# Side-chain swaps in a minibinder against a bacterial GNAT family acetyltransferase

The target was a bacterial GNAT family acetyltransferase.

Target sequence: MSYFISSDKRLLDIPLIHRELANSYWAKGIPLDVVEKSIEHSLCFGVYTASNEQVGFARMITDRATFAYLSDVFVVEKAKGEGLGKQLIKAIDEHPELQGLRRIMLATSDAHGLYRQFGYQEVSNPQILMQKWNPAIYD

Starting binder sequence: NKDRKKFREDLKYLLTELRILLIFFKKAVKEGDKKEAREDFRKIKAVLEIIRLILLYLYAGKATPQQINRALKAYFRAQ

The two are predicted to dock like this:
């Protein structure tokens, strides 16, 4: 299968992205208008088949100058097992607008090995990070 | 070296960008969306010029990293 990655938002399949996020463990129940707003304000990447069918997604919250937070990474079930997650992270790592940042952060429960391949590490001093977290926000 | 590796990566990104811009340009022309067509065409011209500079640098010993980086910055700033 031949796939490509693009940051052109005109290619994004919004219904697909909403469905995948709303059923994810980290964004369960996310409203469509919240998804749309988050996409509007982020650098977004889609993984596409040669016929422009979307099969993967990632969203980078960033000022494109100093900092980025990688969020909402997924590959659709039918396209899993083809190395698309790695291809997507590689394309993000190489993206011209994401060079020279002081810090890129993410949170992952189960993909540490993938991200280590691109130089991500667990934070050595995690107590300096604080969060204001609302786990019930989409209830 | 470092510049050559970076510009090969930029070239890969720009070739994909060009393909997608051409798709949307063709669609805008077909639909009579003159504003979108003009904007896509402007971006296509800019991307082609950067690709030209990168190829000159990598394969002809011409153009400089400074010229390429300036063109990349101008392209992304105009987005």
């Amino acid at each position: 299968m031949s796939y490509f990655i693009s940051s052109d938002k005109r290619l994004l399949d919004i219904p697909l992205i909403h469905r995948e996020l709303a059923n994810s463990y980290w964004a369960k129940g996310i409203p469509l208008d919240v998804v749309e707003k988050s996409i509007e304000h982020s650098l977004c990447f889609g993984v596409y088949t040669a016929s422009n069918e979307q099969v993967g997604f990632a969203r980078m919250i960033t000022d494109r100058a100093t900092f980025a937070y990688l969020s909402d990474v997924f590959v659709v079930e039918k396209a899993k097992g083809e190395g698309l997650g790695k291809q997507l992270i590689k394309a993000i790592d190489e993206h011209p607008e994401l060079q020279g940042l002081r810090r890129i952060m993410l949170a992952t429960s189960d993909a540490h090995g993938l991200y280590r391949q691109f130089g991500y590490q667990e934070v050595s001093n995690p107590q300096i990070l604080m969060q204001k977290w609302n786990p019930a926000i989409y209830d | 070296n470092k510049d050559r590796k970076k510009f090969r990566e930029d070239l890969k990104y720009l070739l994909t960008e060009l393909r997608i811009l051409l798709i949307f340009f063709k669609k805008a022309v077909k639909e009579g969306d003159k504003k979108e067509a003009r904007e896509d065409f402007r971006k296509i011209k800019a991307v082609l010029e950067i690709i030209r500079l990168i190829l000159l640098y990598l394969y002809a010993g011409k153009a400089t990293p400074q010229q390429i980086n300036r063109a990349l910055k101008a392209y992304f700033r105009a987005q």

Binding was never measured; all structures and outcomes here are computed predictions.

## Arg19Tyr

Arg19, on the binder's first helix, lay against target Phe4. Swapping it for tyrosine was predicted to be harmless but brought no gain, so the starting sequence remained the working design. Tyr19 made no consistent contact with the target, suggesting that the arginine's contact contributed little.

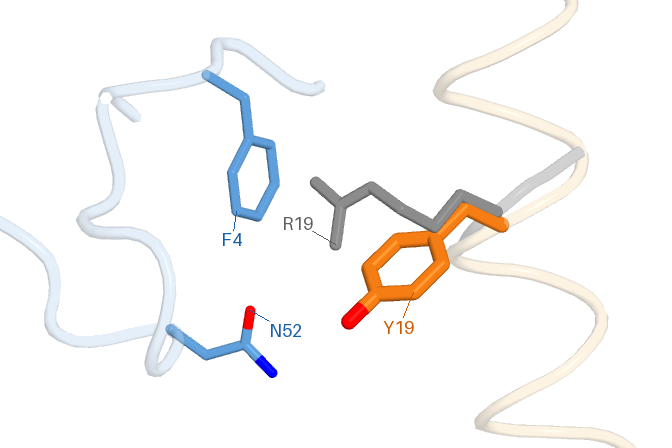
Arg19Tyr is shown with the old side chain in gray, the new one in orange, and target Phe4 and Asn52 in blue. Only one of the repeated predictions is pictured each time, with dashes for its possible hydrogen bonds; a bond that most other predictions lack is treated as absent in the text.

## Ile23Met

Binder Ile23, one turn further along, only grazed target Asn52. With methionine there, computed binding went up, and this variant became the working design. Met23 lightly touched target Leu11 as well as Asn52. Its longer, flexible side chain may reach the nonpolar leucine more easily.

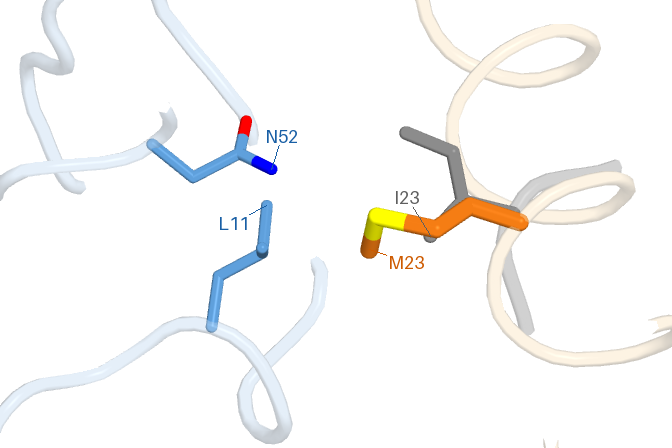
Ile23Met is shown with target Leu11 and Asn52.

## Ile20His

Histidine replaced Ile20, which nestled against target Phe4, Asp8 and Leu11 from the binder's first helix. Computed binding went down sharply, and the swap was dropped. The binder could no longer be placed reliably on the target. A broad, polar ring probably suits this largely hydrophobic spot poorly.

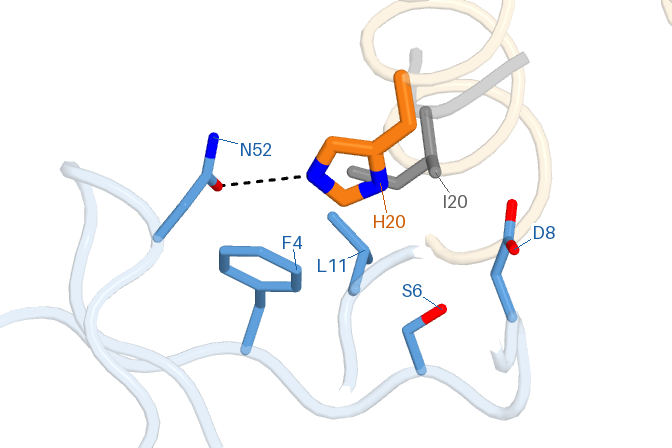
Ile20His is shown with target Phe4, Ser6, Asp8, Leu11 and Asn52.

## Phe24Val

Phe24, also on the first helix, covered target Asp8, Arg10 and Leu11. Valine in its place was predicted to be harmful and was not kept. Val24 only brushed target Leu11 and Asn52, and the binder shifted. Binder Tyr13 lost a hydrogen bond to target Ser7, while new contacts formed, including binder Met23 with target Phe4. The large nonpolar ring may help hold the helix in position.

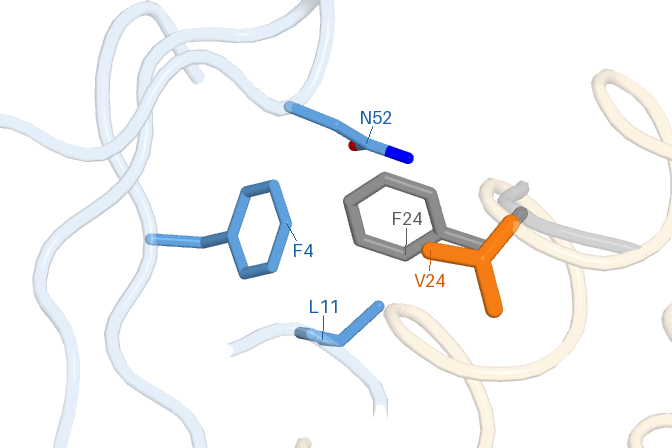
Phe24Val is shown with target Phe4, Leu11 and Asn52, with the old binder superimposed on the new pose.

## Glu9Tyr + Phe76Asn

Tyrosine replaced first-helix Glu9, which rested against the similarly charged target Glu94, and asparagine replaced third-helix Phe76, which met target Pro96 and Glu97. The pair was predicted to be very harmful and was discarded. Both new residues kept those neighbors, but binder Tyr13 lost its hydrogen bond to target Ser7. A small amide may be a poor substitute for a ring beside proline, although either swap could be responsible.

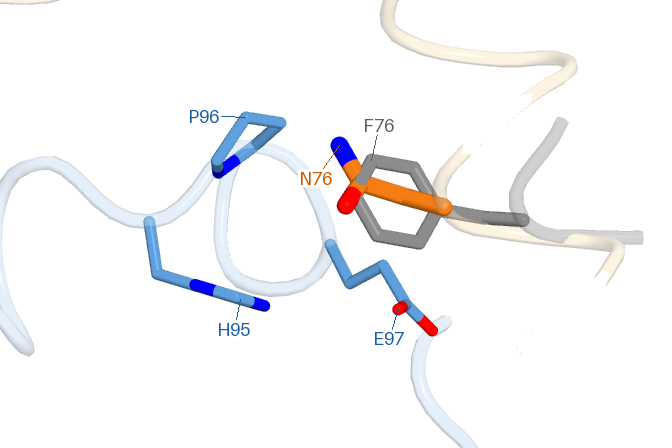
Phe76Asn is shown with target His95, Pro96 and Glu97.

## Ile20Gln

This variant put glutamine in place of binder Ile20, beside target Phe4, Asp8 and Leu11. Computed binding fell steeply, leaving the working design unchanged. As with histidine, no reliable arrangement of the complex emerged. Glutamine is flexible, so polarity or length seems a likelier problem than ring shape alone.

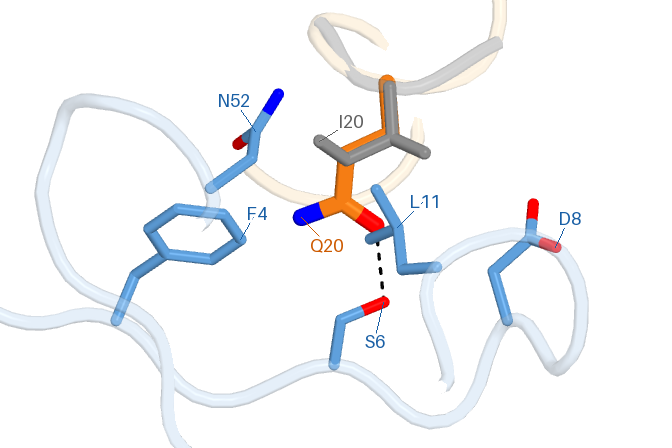
Ile20Gln is shown with target Phe4, Ser6, Asp8, Leu11 and Asn52.

## Ile20Val

Valine shortened binder Ile20 by one carbon where it met target Phe4, Asp8 and Leu11. The swap was predicted to be helpful and joined Met23 in the working design. Val20 still touched target Asp8 and Leu11 but no longer Phe4, and binder Arg19 gained a hydrogen bond to the backbone of target Ala50. A smaller side chain that stays nonpolar may let the helix settle more comfortably.

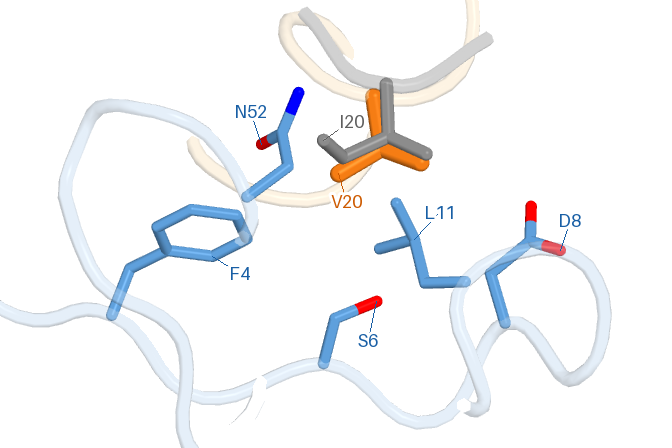
Ile20Val is shown with target Phe4, Ser6, Asp8, Leu11 and Asn52.

## Tyr13Leu + Phe76Ile

Binder Tyr13, on the first helix, lay against target loop residues His95 and Pro96, while binder Phe76 touched these and Glu97. With leucine and isoleucine in their respective places, computed binding went far down, and neither was kept. Leu13 only skimmed target Glu94 and Pro96, and Ile76 lost touch with His95. Binder Arg19 also lost its backbone hydrogen bond, though binder Glu9 gained a salt bridge to target Lys90. The loop may prefer flat aromatic faces, but the swaps' effects could not be separated.

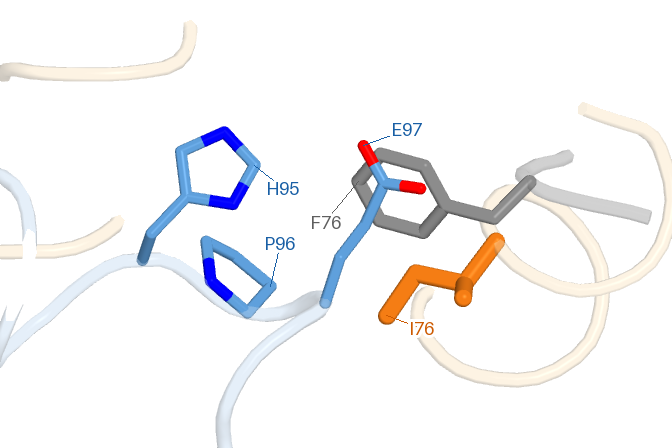
Phe76Ile is shown with target His95, Pro96 and Glu97.

## Arg19Ile + Glu36Asp

Isoleucine replaced binder Arg19, which touched target Phe4 and hydrogen-bonded to Ala50. Aspartate replaced second-helix Glu36, which formed a salt bridge with target Arg10. Together they were predicted to be harmless, and the working design stood. Neither new residue held a lasting contact with the target. The lost interactions seem dispensable, perhaps because water competes well for polar groups at a protein surface.

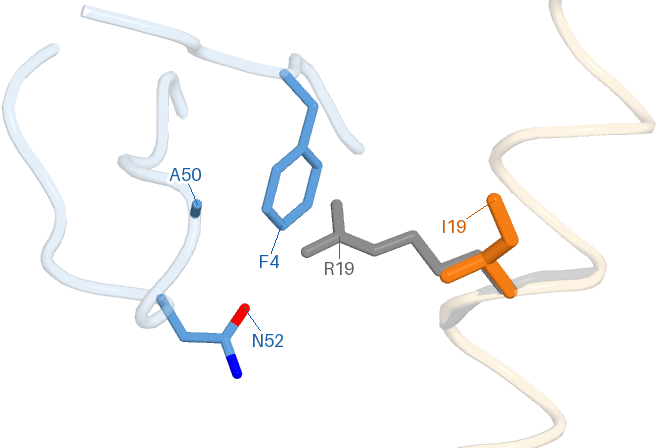
Arg19Ile is shown with target Phe4, Ala50 and Asn52.

## Tyr13His + Asp40Glu

Binder Tyr13, against target His95 and Pro96, became histidine, and second-helix Asp40, salt-bridged to target Arg10, became glutamate. Computed binding went down, so the pair was set aside. Glu40 preserved the salt bridge, whereas His13 touched only Pro96. Reduced coverage of the loop is a plausible cause, though neither swap was tested alone.

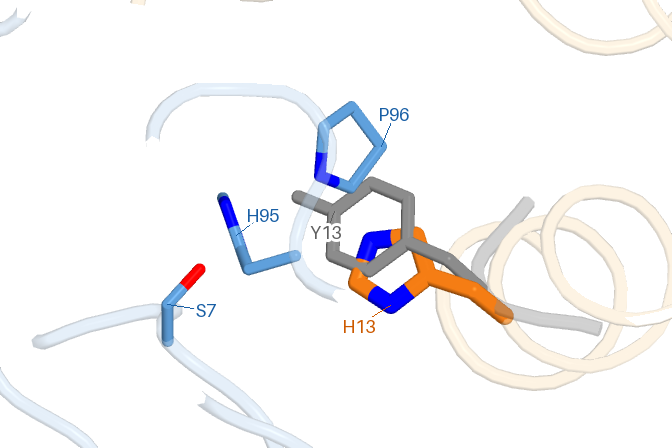
Tyr13His is shown with target Ser7, His95 and Pro96.

## Val20Asn

Asparagine replaced binder Val20, which sat against target Asp8 and Leu11. This was predicted to be very harmful, and valine stayed. Asn20 touched Leu11 and hydrogen-bonded to target Asn52, but binder Glu9 and Tyr13 lost their packing against target Glu94 and His95, respectively. Since even a small polar residue fared badly, the site probably needs nonpolar character more than a hydrogen bond.

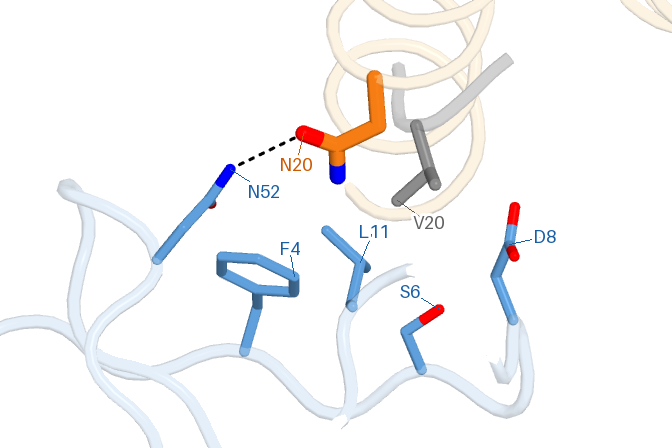
Val20Asn is shown with target Phe4, Ser6, Asp8, Leu11 and Asn52.

## Glu9Ala + Leu14Phe

On the first helix, alanine replaced Glu9, which pressed against target Glu94, and phenylalanine replaced Leu14, which had no regular partner on the target. Computed binding rose, and both swaps entered the working design. Ala9 touched Glu94 without the neighboring negative charge, Phe14 grazed target Pro96, and binder Thr16 came against target Phe4. Relief of repulsion, added nonpolar contact or both could explain the gain.

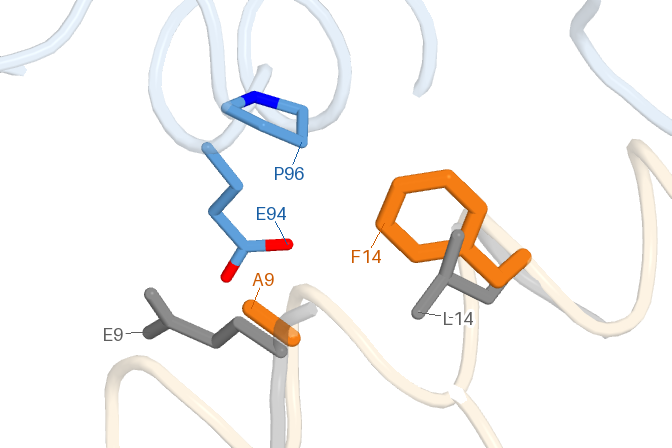
Glu9Ala + Leu14Phe is shown with target Glu94 and Pro96.

## Glu39Lys

Lysine reversed the charge of second-helix Glu39, which made no persistent contact with the target. Computed binding was essentially unchanged, and the swap was not carried forward. Lys39 found no partner either, so this position probably lies too far from the target for its charge to matter.

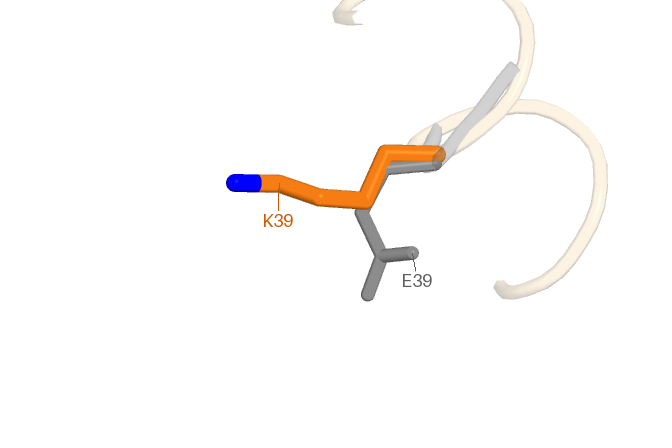
Glu39Lys is shown with no target residue near enough to draw.

## Thr16Tyr

Thr16, on the binder's first helix, leaned on target Phe4. A tyrosine there was predicted to be harmful, so threonine was retained. Tyr16 also lay against Phe4, and the contacts do not explain the decline.

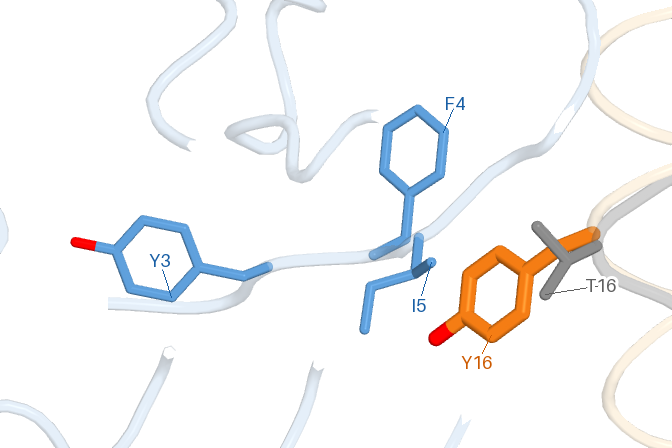
Thr16Tyr is shown with target Tyr3, Phe4 and Ile5.

## Tyr13Asp

Aspartate replaced binder Tyr13, which hydrogen-bonded to target Ser7 and rested on His95 and Pro96. Computed binding dropped sharply, and the variant was rejected. Asp13 had no stable contact with the target, binder Ala9 parted from target Glu94, and binder Arg19 lost its bond to target Ala50. This single swap suggests that tyrosine acts as an anchor, offering a ring and a far-reaching hydroxyl that a short, charged side chain cannot supply.

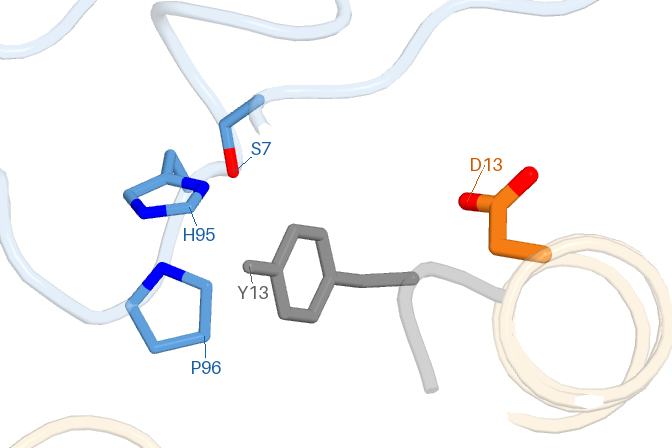
Tyr13Asp is shown with target Ser7, His95 and Pro96.

## Phe24His + Phe76Leu

Binder Phe24, against target Arg10 and Leu11, became histidine, and binder Phe76, against target Pro96 and Glu97, became leucine. The combination was predicted to be very harmful and was not adopted. His24 hydrogen-bonded to target Asp8 and still touched Arg10 but lost Leu11, while Leu76 kept the same neighbors. Less hydrophobic surface at either position could account for the result.

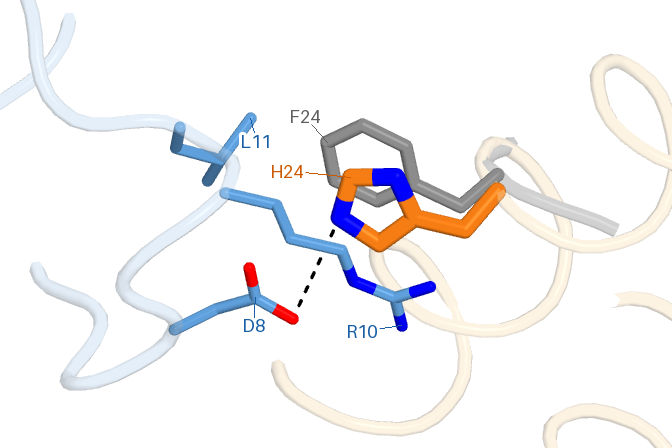
Phe24His is shown with target Asp8, Arg10 and Leu11.

## Glu9Ala + Leu14Phe + Ile20Val + Ile23Met

The best design overall carried these four swaps. Its computed binding was far above that of the start, and its interface was predicted with confidence.

Final binder sequence: NKDRKKFRADLKYFLTELRVLLMFFKKAVKEGDKKEAREDFRKIKAVLEIIRLILLYLYAGKATPQQINRALKAYFRAQ

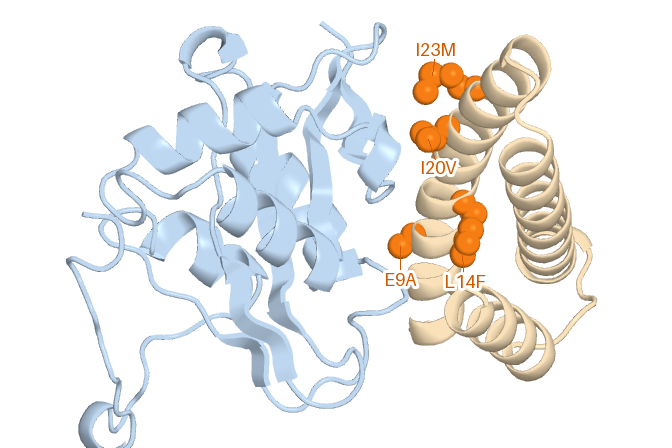
The final complex is shown with the target in pale blue, the binder in pale orange, and side chains that differ from the start as orange spheres.

## What the predictions favor

The predictions favor a first helix that presents residues 13, 20 and 24 to the target. Position 13 is best served by tyrosine, lying against target His95 and Pro96 and bonding to Ser7. Position 20 calls for a compact nonpolar side chain beside target Leu11, with valine ahead of isoleucine. Position 24 suits a large hydrophobic ring over target Arg10 and Leu11. On the third helix, phenylalanine at 76 appears to suit target Pro96 and Glu97, although it was only ever changed alongside another residue.

Around this core, the predictions favor methionine at 23 and the combination of alanine at 9 with phenylalanine at 14. Binder Glu36 and Asp40 pair with target Arg10, but the bridge from 36 appeared dispensable, and positions 19 and 39 also tolerated the swaps tried.

The predictions argue against polar residues at 20, tyrosine at 16, and trading the rings at 13, 24 and 76 for smaller or more polar side chains. New hydrogen bonds and salt bridges did not rescue computed binding in variants that gave up this nonpolar packing.